# Fitting a minibinder to glutaredoxin-2

How does a small helical protein hold a surface where oily side chains lie among charged and polar ones? It must cover the nonpolar atoms while giving any polar group it buries a substitute for water. That is the problem posed by this site on mitochondrial glutaredoxin-2 from Podocopida.

Target sequence: MGTASSQLDPEVTEKVSRDVNDLISKHRVVIFAKNICPYCHMAKNVFIEMNEAYHWVDLSKRPDGREMQYFLADLTGQSTVPRVFVNGKCIGGGQETQELYKKGILQNLLNQS

Starting minibinder, 85 residues: GVSEEELKRAYRYAVKWLRRKVKEAIEEGEFYDEEELEEEIDELKNPEELKDFLKAWAMVAAEEEDPDEGSRYMMKVAEKLLKEQ

Backbone model:
Amino acid sequence: MGTASSQLDPEVTEKVSRDVNDLISKHRVVIFAKNICPYCHMAKNVFIEMNEAYHWVDLSKRPDGREMQYFLADLTGQSTVPRVFVNGKCIGGGQETQELYKKGILQNLLNQS
Amino acid sequence: GVSEEELKRAYRYAVKWLRRKVKEAIEEGEFYDEEELEEEIDELKNPEELKDFLKAWAMVAAEEEDPDEGSRYMMKVAEKLLKEQ
Repeated sequence: MGTASSQLDPEVTEKVSRDVNDLISKHRVVIFAKNICPYCHMAKNVFIEMNEAYHWVDLSKRPDGREMQYFLADLTGQSTVPRVFVNGKCIGGGQETQELYKKGILQNLLNQS
Repeated sequence: GVSEEELKRAYRYAVKWLRRKVKEAIEEGEFYDEEELEEEIDELKNPEELKDFLKAWAMVAAEEEDPDEGSRYMMKVAEKLLKEQ
């Protein structure tokens, strides 16, 4: 038994995989988050400031949220929230999002599709 | 700068804040478990993790209309940390 993904029910893992892939393909910006997490709101506030639409996925309001968080950890290499996706690619968490914004890089990432 | 003693006191308030927020969320039907909460609390024992938490917390907590003593203390520490940047 080696990885977090090996602890998940295979049927739940398959559904979660489809749901995550659908979300990040359908939305320019997806934030996988928990409502009480200050870092998650930091990331959200960047996109609000940019007047950029974002899709907020509150893992704490989903019965499959723990499984989705495990899948995101396997996908991105990081288990923490937020996990922020721009044009289908993970750009990191709240601090990384803010740093990219301050450097002007996030604006370029948003335009690459 | 922010002293070790200030950070230790802020840590205790941050733990109380987290426990209260998770309790409120569970009462509203959200999904949390004790292991996840305790892992977050353990991570905040690291001073650099605590500093990052306080700065993030302050950016979203400033609009509370009736902050308690702990929130006011955490805000005071966070403001010092933000000025150090």

All structures and changes in binding here come from computation, not experiment. Each design modifies the current lead, the best design so far. Target residues are always marked as such; all others are the binder's.

## The binder's first loop and helix 3

Problem: Loop residue Glu30 hydrogen-bonds to target Ser60 and touches target Lys61, but lies near the like charge of target Asp58. Tyr32 rests on target Ile36 and Ser60. What follows from alanine in place of Glu30 and phenylalanine in place of Tyr32?

Solution: A predicted loss. The binder cannot be placed reliably, so its new contacts are unknown. Both replacements remove polar groups, which may cost more than relieving the repulsion saves.

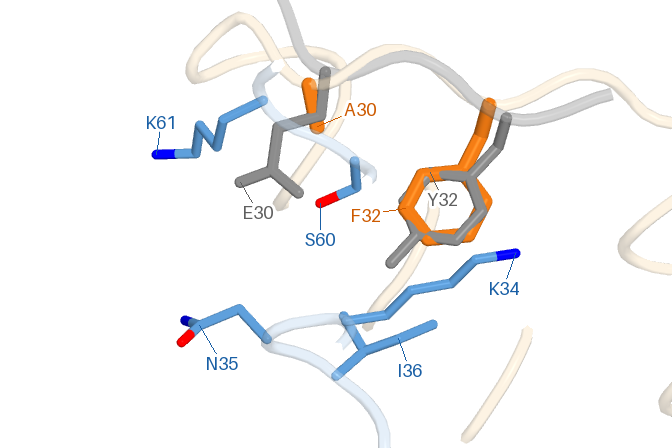
Replacements at Glu30 and Tyr32 near target Ile36, Ser60 and Lys61, with old side chains gray, new ones orange and target residues blue. Here and below, any dashes link polar atoms that lie close in one sampled model; the text goes by what most predictions agree on, which may be fewer bonds.

Problem: Tyr32 meets target Ile36 and Ser60, while Met59 in helix 3 grazes target Met42 and Gln98. What about histidine in place of Tyr32 and serine in place of Met59?

Solution: Predicted binding holds level. His32 retains only target Ile36, Ser59 stays peripheral, and Trp17 reaches target Pro38. A smaller ring seems adequate at position 32.

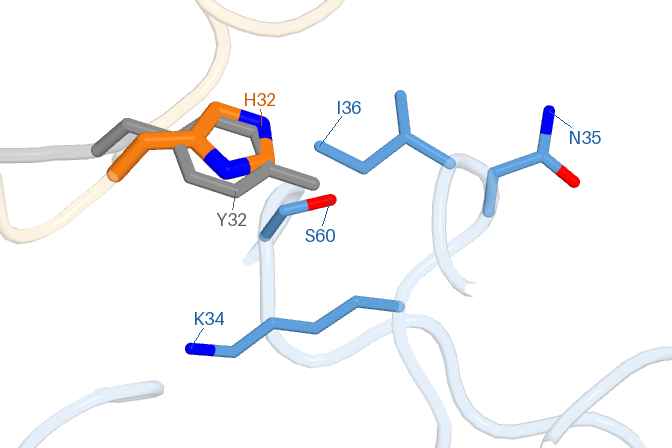
Histidine in place of Tyr32, beside target Ile36 and Ser60.

Problem: Phe31 lies along target Ser60 through Pro63, bonding backbone to backbone with that serine. Ala61 and Glu64 in helix 3 have no lasting target partners. How does a design fare with lysine in place of Phe31, isoleucine in place of Ala61 and glutamine in place of Glu64?

Solution: It suffers a large predicted loss, with no dependable bound arrangement. The bulkier isoleucine might disturb the binder's fold, but the three effects cannot be separated.

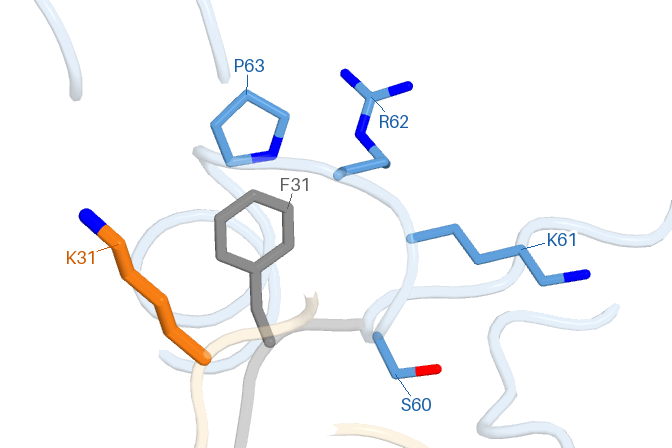
Lysine in place of Phe31, overlaid on the earlier pose beside target Ser60 through Pro63.

Problem: Lys21 in helix 1 touches target Ile36. In helix 3, Asp52 skims target Tyr39 and Gln95, while Phe53 covers target Pro38 and bonds through its backbone to target Tyr39. What comes of alanine in place of Lys21, glutamate in place of Asp52 and tyrosine in place of Phe53?

Solution: The prediction is essentially unchanged. Tyr53 preserves the old contacts, Glu52 remains marginal, Ala21 scarcely reaches target Ile36, and Glu36 bonds to target Gln69. The helix 3 replacements probably conserve the chemistry that matters.

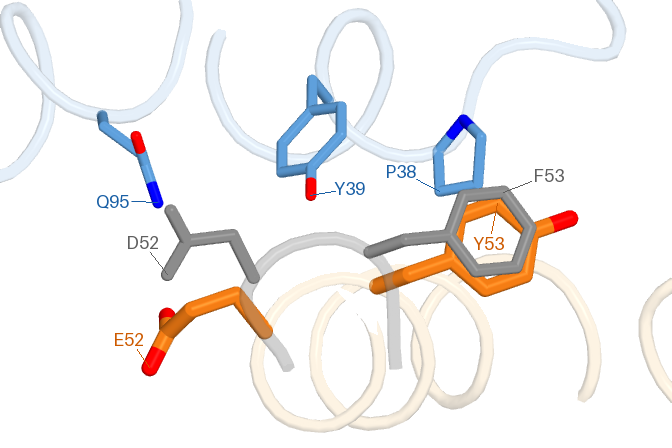
Replacements at Asp52 and Phe53, near target Pro38, Tyr39 and Gln95.

Problem: Phe31 follows target Ser60 through Pro63, and Tyr32 spans target Ile36 and Ser60. What happens with tryptophan in place of Phe31 and phenylalanine in place of Tyr32?

Solution: Neither gain nor loss is predicted. Trp31 keeps the backbone bond to target Ser60 and shifts onto target Leu59, Gly65 and Arg66; Phe32 adds target Lys34. The loop apparently accepts different rings.

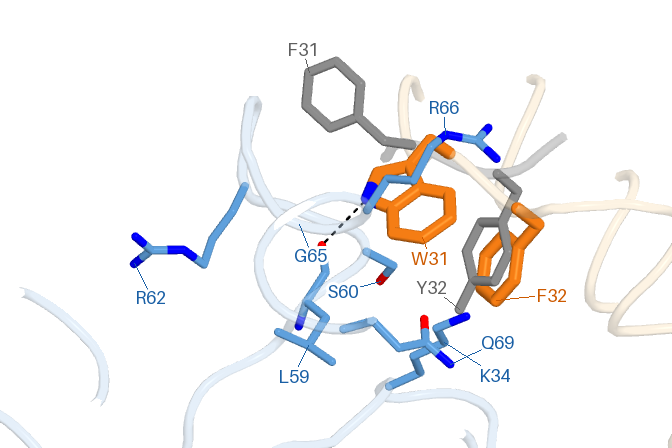
Replacements at Phe31 and Tyr32, near target Lys34, Leu59, Ser60 and Arg66.

Problem: Glu30 contacts target Ser60 and Lys61, and Ala56 in helix 3 sits against target Pro38 and Tyr39. What is the effect of methionine in place of Glu30 and glycine in place of Ala56?

Solution: The predicted loss is large, and no trustworthy complex emerges. Methionine cannot reproduce glutamate's hydrogen bond, while glycine removes a contacting methyl and tends to loosen helices. Either could be responsible.

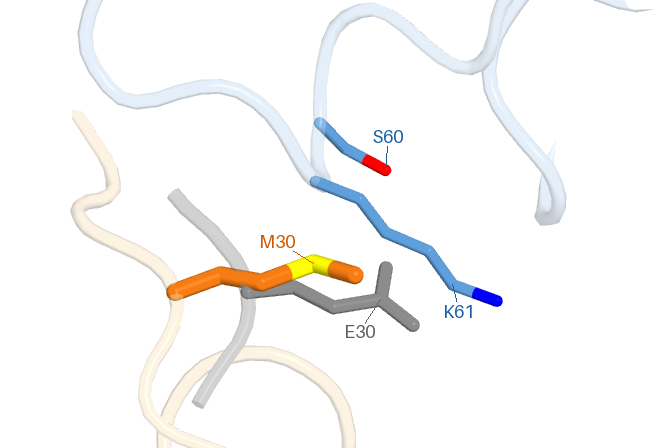
Methionine in place of Glu30, overlaid on the earlier pose beside target Ser60 and Lys61.

Problem: Phe53 and Val60 both press on target Pro38 from helix 3, and Val60 also meets target His41. What about isoleucine in place of Phe53 and asparagine in place of Val60?

Solution: A large predicted loss follows, leaving the binder's placement uncertain. Losing a flat ring or introducing a polar amide plausibly spoils the cover over the target's nonpolar proline.

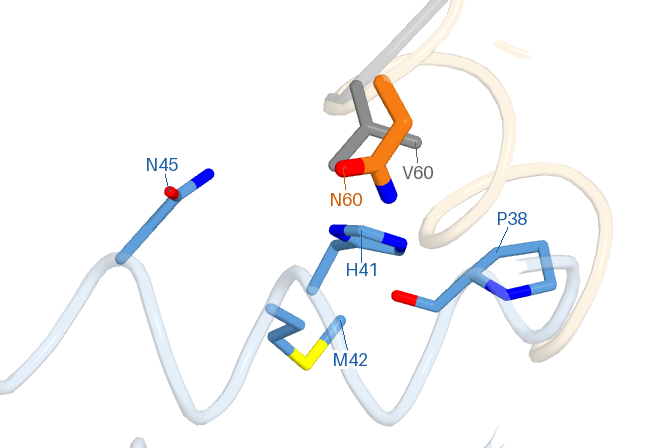
Asparagine in place of Val60, overlaid on the earlier pose near target Pro38 and His41.

## Helix 2 and the binder's loops

Problem: The starting design remains the current lead. Leu44 and Pro67, in the loops flanking helix 3, make no persistent target contact. What results from proline in place of Leu44 and tyrosine in place of Pro67?

Solution: A large predicted gain, and both replacements carry forward. Neither new residue engages the target, but the binder shifts. Leu18 meets target Pro38, Phe31 adds target Lys34 and Gly65, and Glu30 leaves target Asp58 and Ser60. Direct contacts do not explain the shift; proline's backbone restraint may alter how the helices settle.

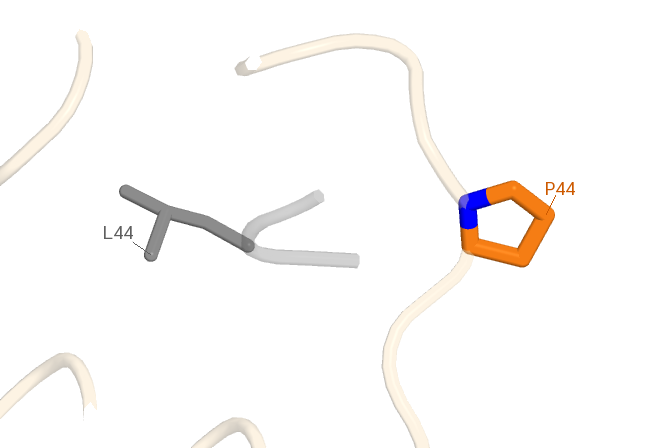
Proline in place of Leu44, with the old binder overlaid on the new pose and no target residue close enough to draw.

Problem: In helix 2, Glu40 now lies against target Tyr39, and Glu43 brushes target Tyr39 and Gln95. Met59 touches target Asn45. How do methionine in place of Glu40, arginine in place of Glu43 and leucine in place of Met59 fare?

Solution: Together they bring a predicted gain and define the current lead. Met40 covers target Cys37, Pro38 and Tyr39, Arg43 leans on that tyrosine, and Leu59 spans target His41 and Asn45. Asp52 loses a salt bridge to target Lys102. Exchanging acids for better cover of a nonpolar patch may explain the gain.

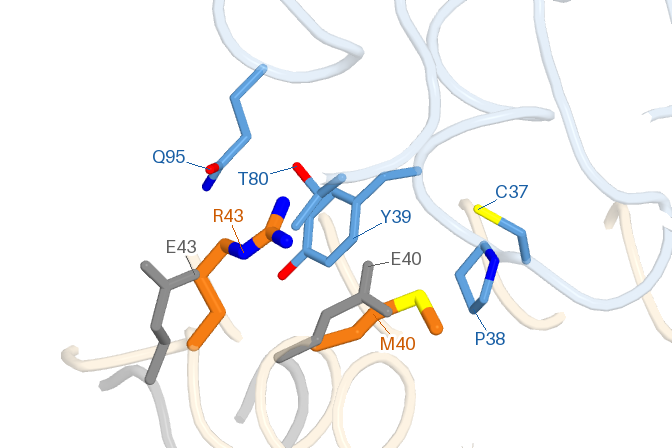
Replacements at Glu40 and Glu43, near target Cys37, Pro38 and Tyr39.

Problem: Phe31 now contacts target Lys34, Ser60, Gly65, Arg66 and Gln69, while Glu64 grazes target Asn35 and Ile36. What follows from lysine in place of Phe31 and glutamine in place of Glu64?

Solution: No appreciable change is predicted. Lys31 keeps the backbone bond to target Ser60 and adds hydrogen bonds to target Lys34 and Arg62, perhaps offsetting the missing ring. This casts suspicion on Ile61 in the earlier triple replacement, though the lead has since changed.

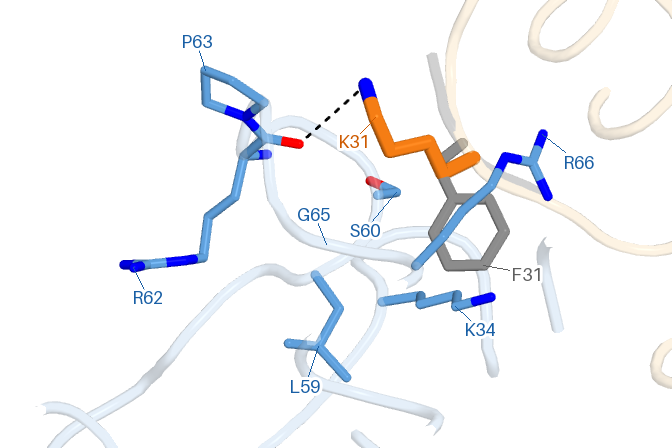
Lysine in place of Phe31, near target Lys34, Ser60 and Arg62.

Problem: Phe31 and Glu64 keep their partners in the current lead, and Pro47 in helix 3 has none on the target. What if lysine in place of Pro47 accompanies lysine in place of Phe31 and glutamine in place of Glu64?

Solution: Predicted binding again stays level, so the lead stands. Lys31 repeats its contacts, and Lys47 stays clear of the target, which probably explains its small influence.

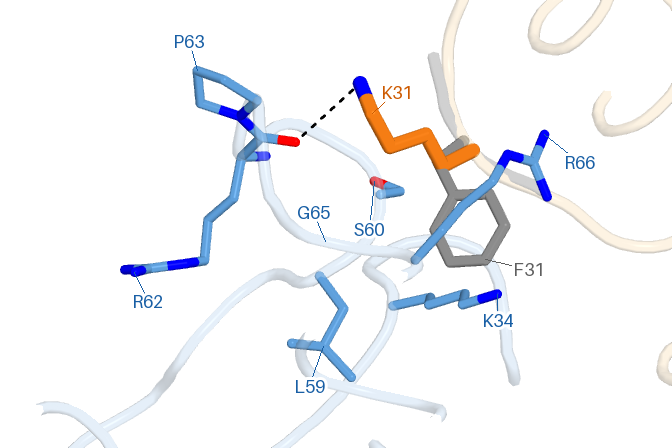
Lysine in place of Phe31, with target Ser60, Pro63 and Arg66.

## The helices around target Pro38

Problem: Arg43 rests on target Tyr39, and Ala56 nestles against target Pro38 and Met42. What comes of asparagine in place of Arg43 and serine in place of Ala56?

Solution: The pair produces a large predicted loss. Asn43 disengages, Ser56 keeps only target Pro38, and Phe31 loses some packing. Asparagine may be too short, and serine's hydroxyl may be unwelcome among nonpolar neighbours.

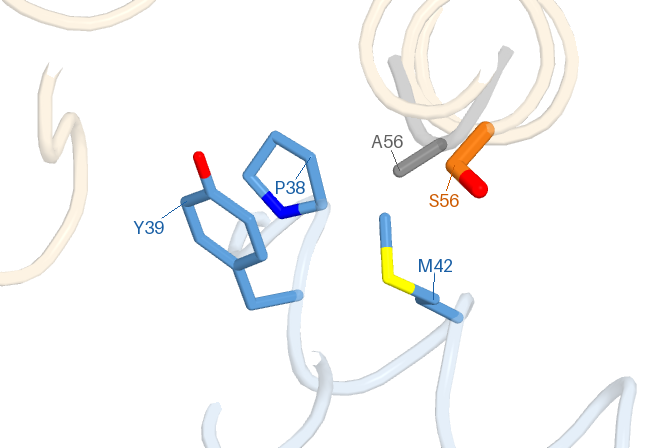
Serine in place of Ala56, near target Pro38, Tyr39 and Met42.

Problem: Ala25 in helix 1 skims target Ile36, Glu49 in helix 3 skims target Gln95, and Phe53 covers target Pro38 and Tyr39. What about leucine in place of Ala25, leucine in place of Glu49 and lysine in place of Phe53?

Solution: A loss is predicted. Leu25 reaches target Ile36, and Leu49 and Lys53 reach target Met42, but Phe31 loses its backbone bond to target Ser60. That disruption, or putting a charge where a ring sat, could outweigh the added packing.

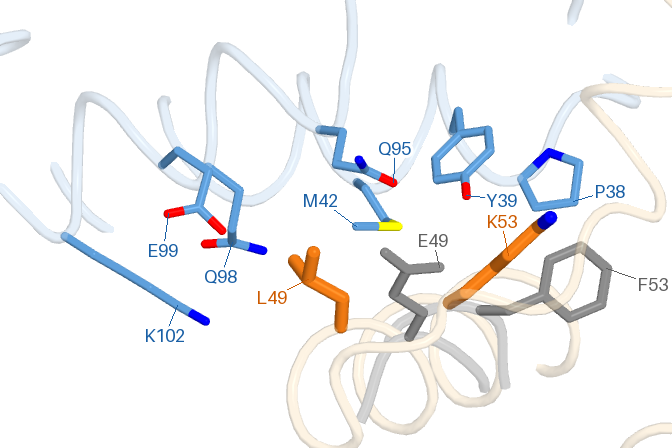
Replacements at Glu49 and Phe53, near target Pro38, Tyr39, Met42 and Gln95.

Problem: Arg43 touches target Tyr39, and Leu59 lies across target His41 and Asn45. What happens with phenylalanine in place of Arg43 and lysine in place of Leu59?

Solution: This design shows a large predicted loss. Phe43 spreads over target Pro38, Tyr39 and Met42, and Lys59 hydrogen-bonds to target Asn45. However, Lys59 and Glu63 lose target His41, and Val60 leaves target Pro38, suggesting that helix 3 sits less snugly.

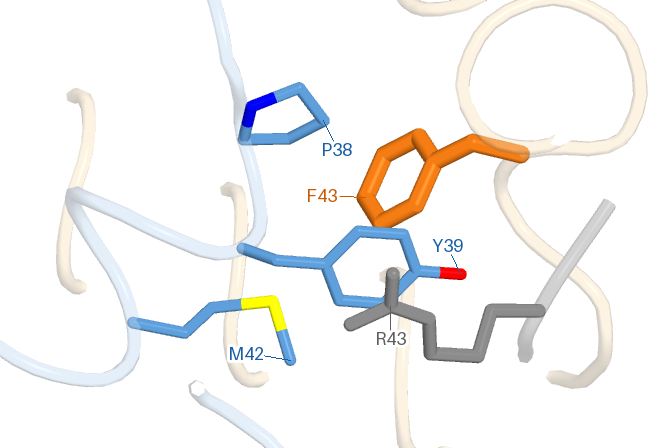
Phenylalanine in place of Arg43 near target Pro38, Tyr39 and Met42, with the old binder overlaid on the new pose.

Problem: Phe31 sits among target Lys34, Ser60 and Arg66, while Trp57 in helix 3 now only grazes target Pro38. What results from lysine in place of Phe31 and valine in place of Trp57?

Solution: A predicted gain makes this the current lead. Val57 fits against target Pro38, Lys31 forms the hydrogen bonds seen before, and Asp52 regains target Lys102. Since Lys31 appears in two neutral designs, the compact valine is the likelier contributor, although it is never tested alone.

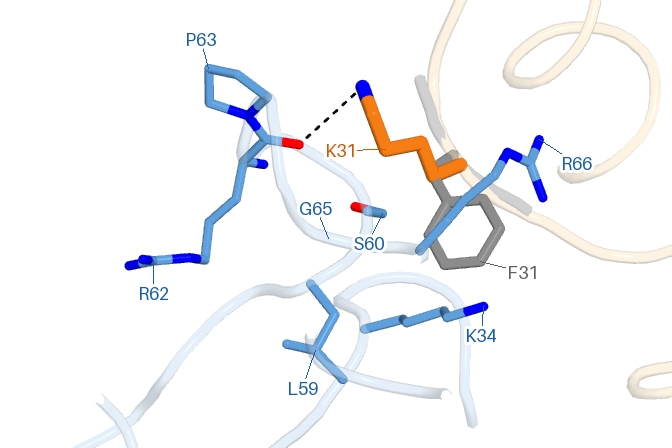
Lysine in place of Phe31, beside target Lys34, Ser60, Arg62 and Arg66.

Problem: Glu36 in helix 2 forms a salt bridge with target Lys34 and hydrogen-bonds to target Gln69 and the backbone of target Val81. Glu63 in helix 3 pairs with target Lys44. How do aspartate in place of Glu36 and alanine in place of Glu63 fare?

Solution: They give a predicted loss. Asp36 keeps its salt bridge but loses the hydrogen bonds, presumably for lack of reach, and Ala63 has no charge to offer. Either shortfall could matter.

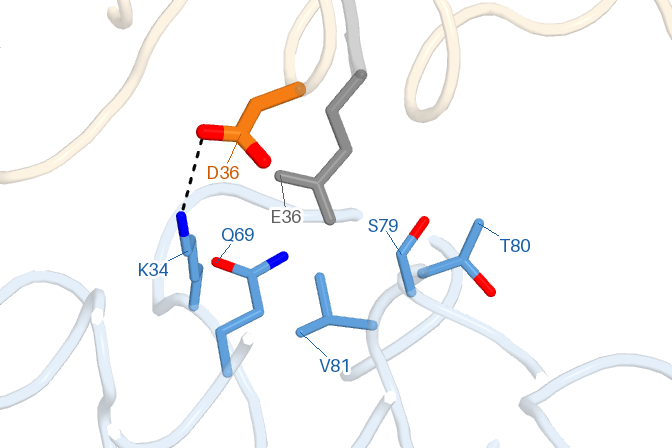
Aspartate in place of Glu36, near target Lys34, Gln69 and Val81.

Problem: Val57 contacts target Pro38, and Val60 contacts target Ile36 and His41. What is the effect of glycine in place of Val57 and isoleucine in place of Val60?

Solution: The outcome is a predicted loss. Ile60 adds target Cys37 and Pro38, but Gly57 loses contact and Asp52's salt bridge breaks. Glycine may leave a gap or weaken the helix, or isoleucine may crowd it.

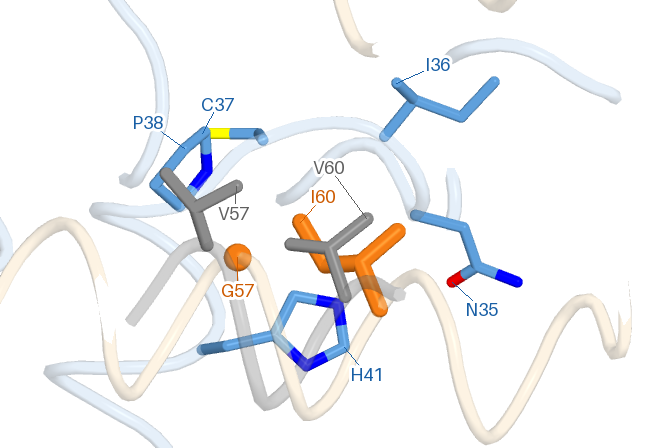
Replacements at Val57 and Val60, near target Ile36, Cys37, Pro38 and His41.

Problem: Pro44 lightly touches target Tyr39, and Ala56 abuts target Pro38 and Met42. What follows from glutamine in place of Pro44 and proline in place of Ala56?

Solution: A large loss is predicted. Gln44 finds no partner, Pro56 misses target Met42, and Leu59 leaves target His41. Proline within helix 3 probably distorts it, and freeing the loop may add to the cost.

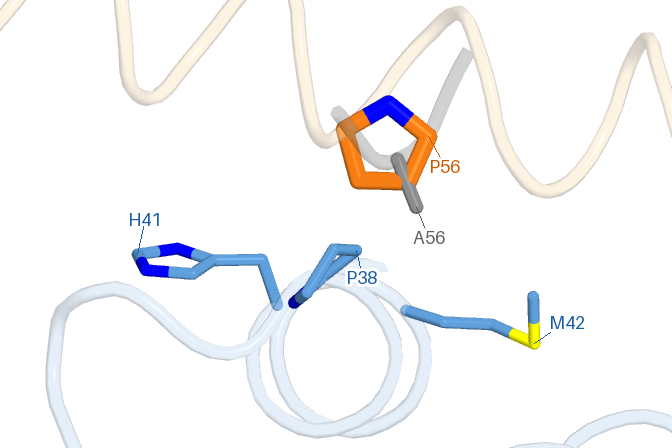
Proline in place of Ala56, near target Pro38, His41 and Met42.

## The whole interface

The best design carries Lys31, Met40, Arg43, Pro44, Val57, Leu59 and Tyr67. It shows a large predicted gain over the start, with a confidently modelled interface.

Final sequence: GVSEEELKRAYRYAVKWLRRKVKEAIEEGEKYDEEELEEMIDRPKNPEELKDFLKAVALVAAEEEDYDEGSRYMMKVAEKLLKEQ

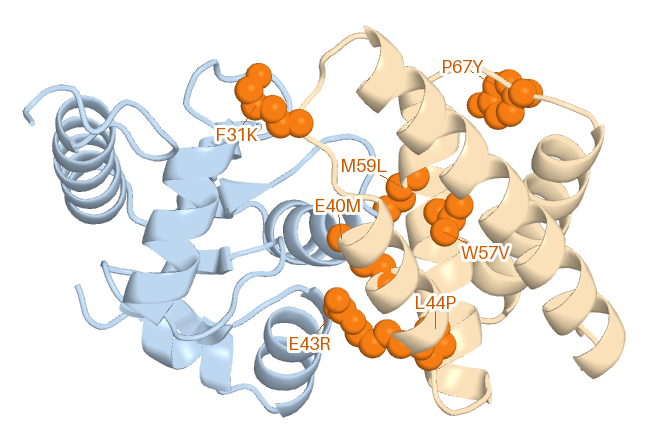
The final complex, with the target pale blue, the binder pale orange and side chains that differ from the start as orange spheres.

The predictions favor nonpolar cover for target Ile36 through Met42: methionine at 40, an aromatic ring at 53, alanine at 56, valines at 57 and 60, and leucine at 59. Leu18 and Val22 extend that cover, and the long Arg43 reaches target Tyr39.

Around this patch, they favor acids that reach the target's lysines: Glu30 for target Lys61, Glu36 for target Lys34, Asp52 for target Lys102 and Glu63 for target Lys44. Position 31 accepts varied side chains while its backbone bonds to target Ser60, and position 32 accepts several rings. Pro44 with Tyr67 appears to help indirectly.

Because replacements come in groups, these preferences remain inferences. The predictions argue against glycine or proline in the middle of helix 3, polar or charged side chains at 53, 56 and 60, and shortening the acids that reach the target's polar rim.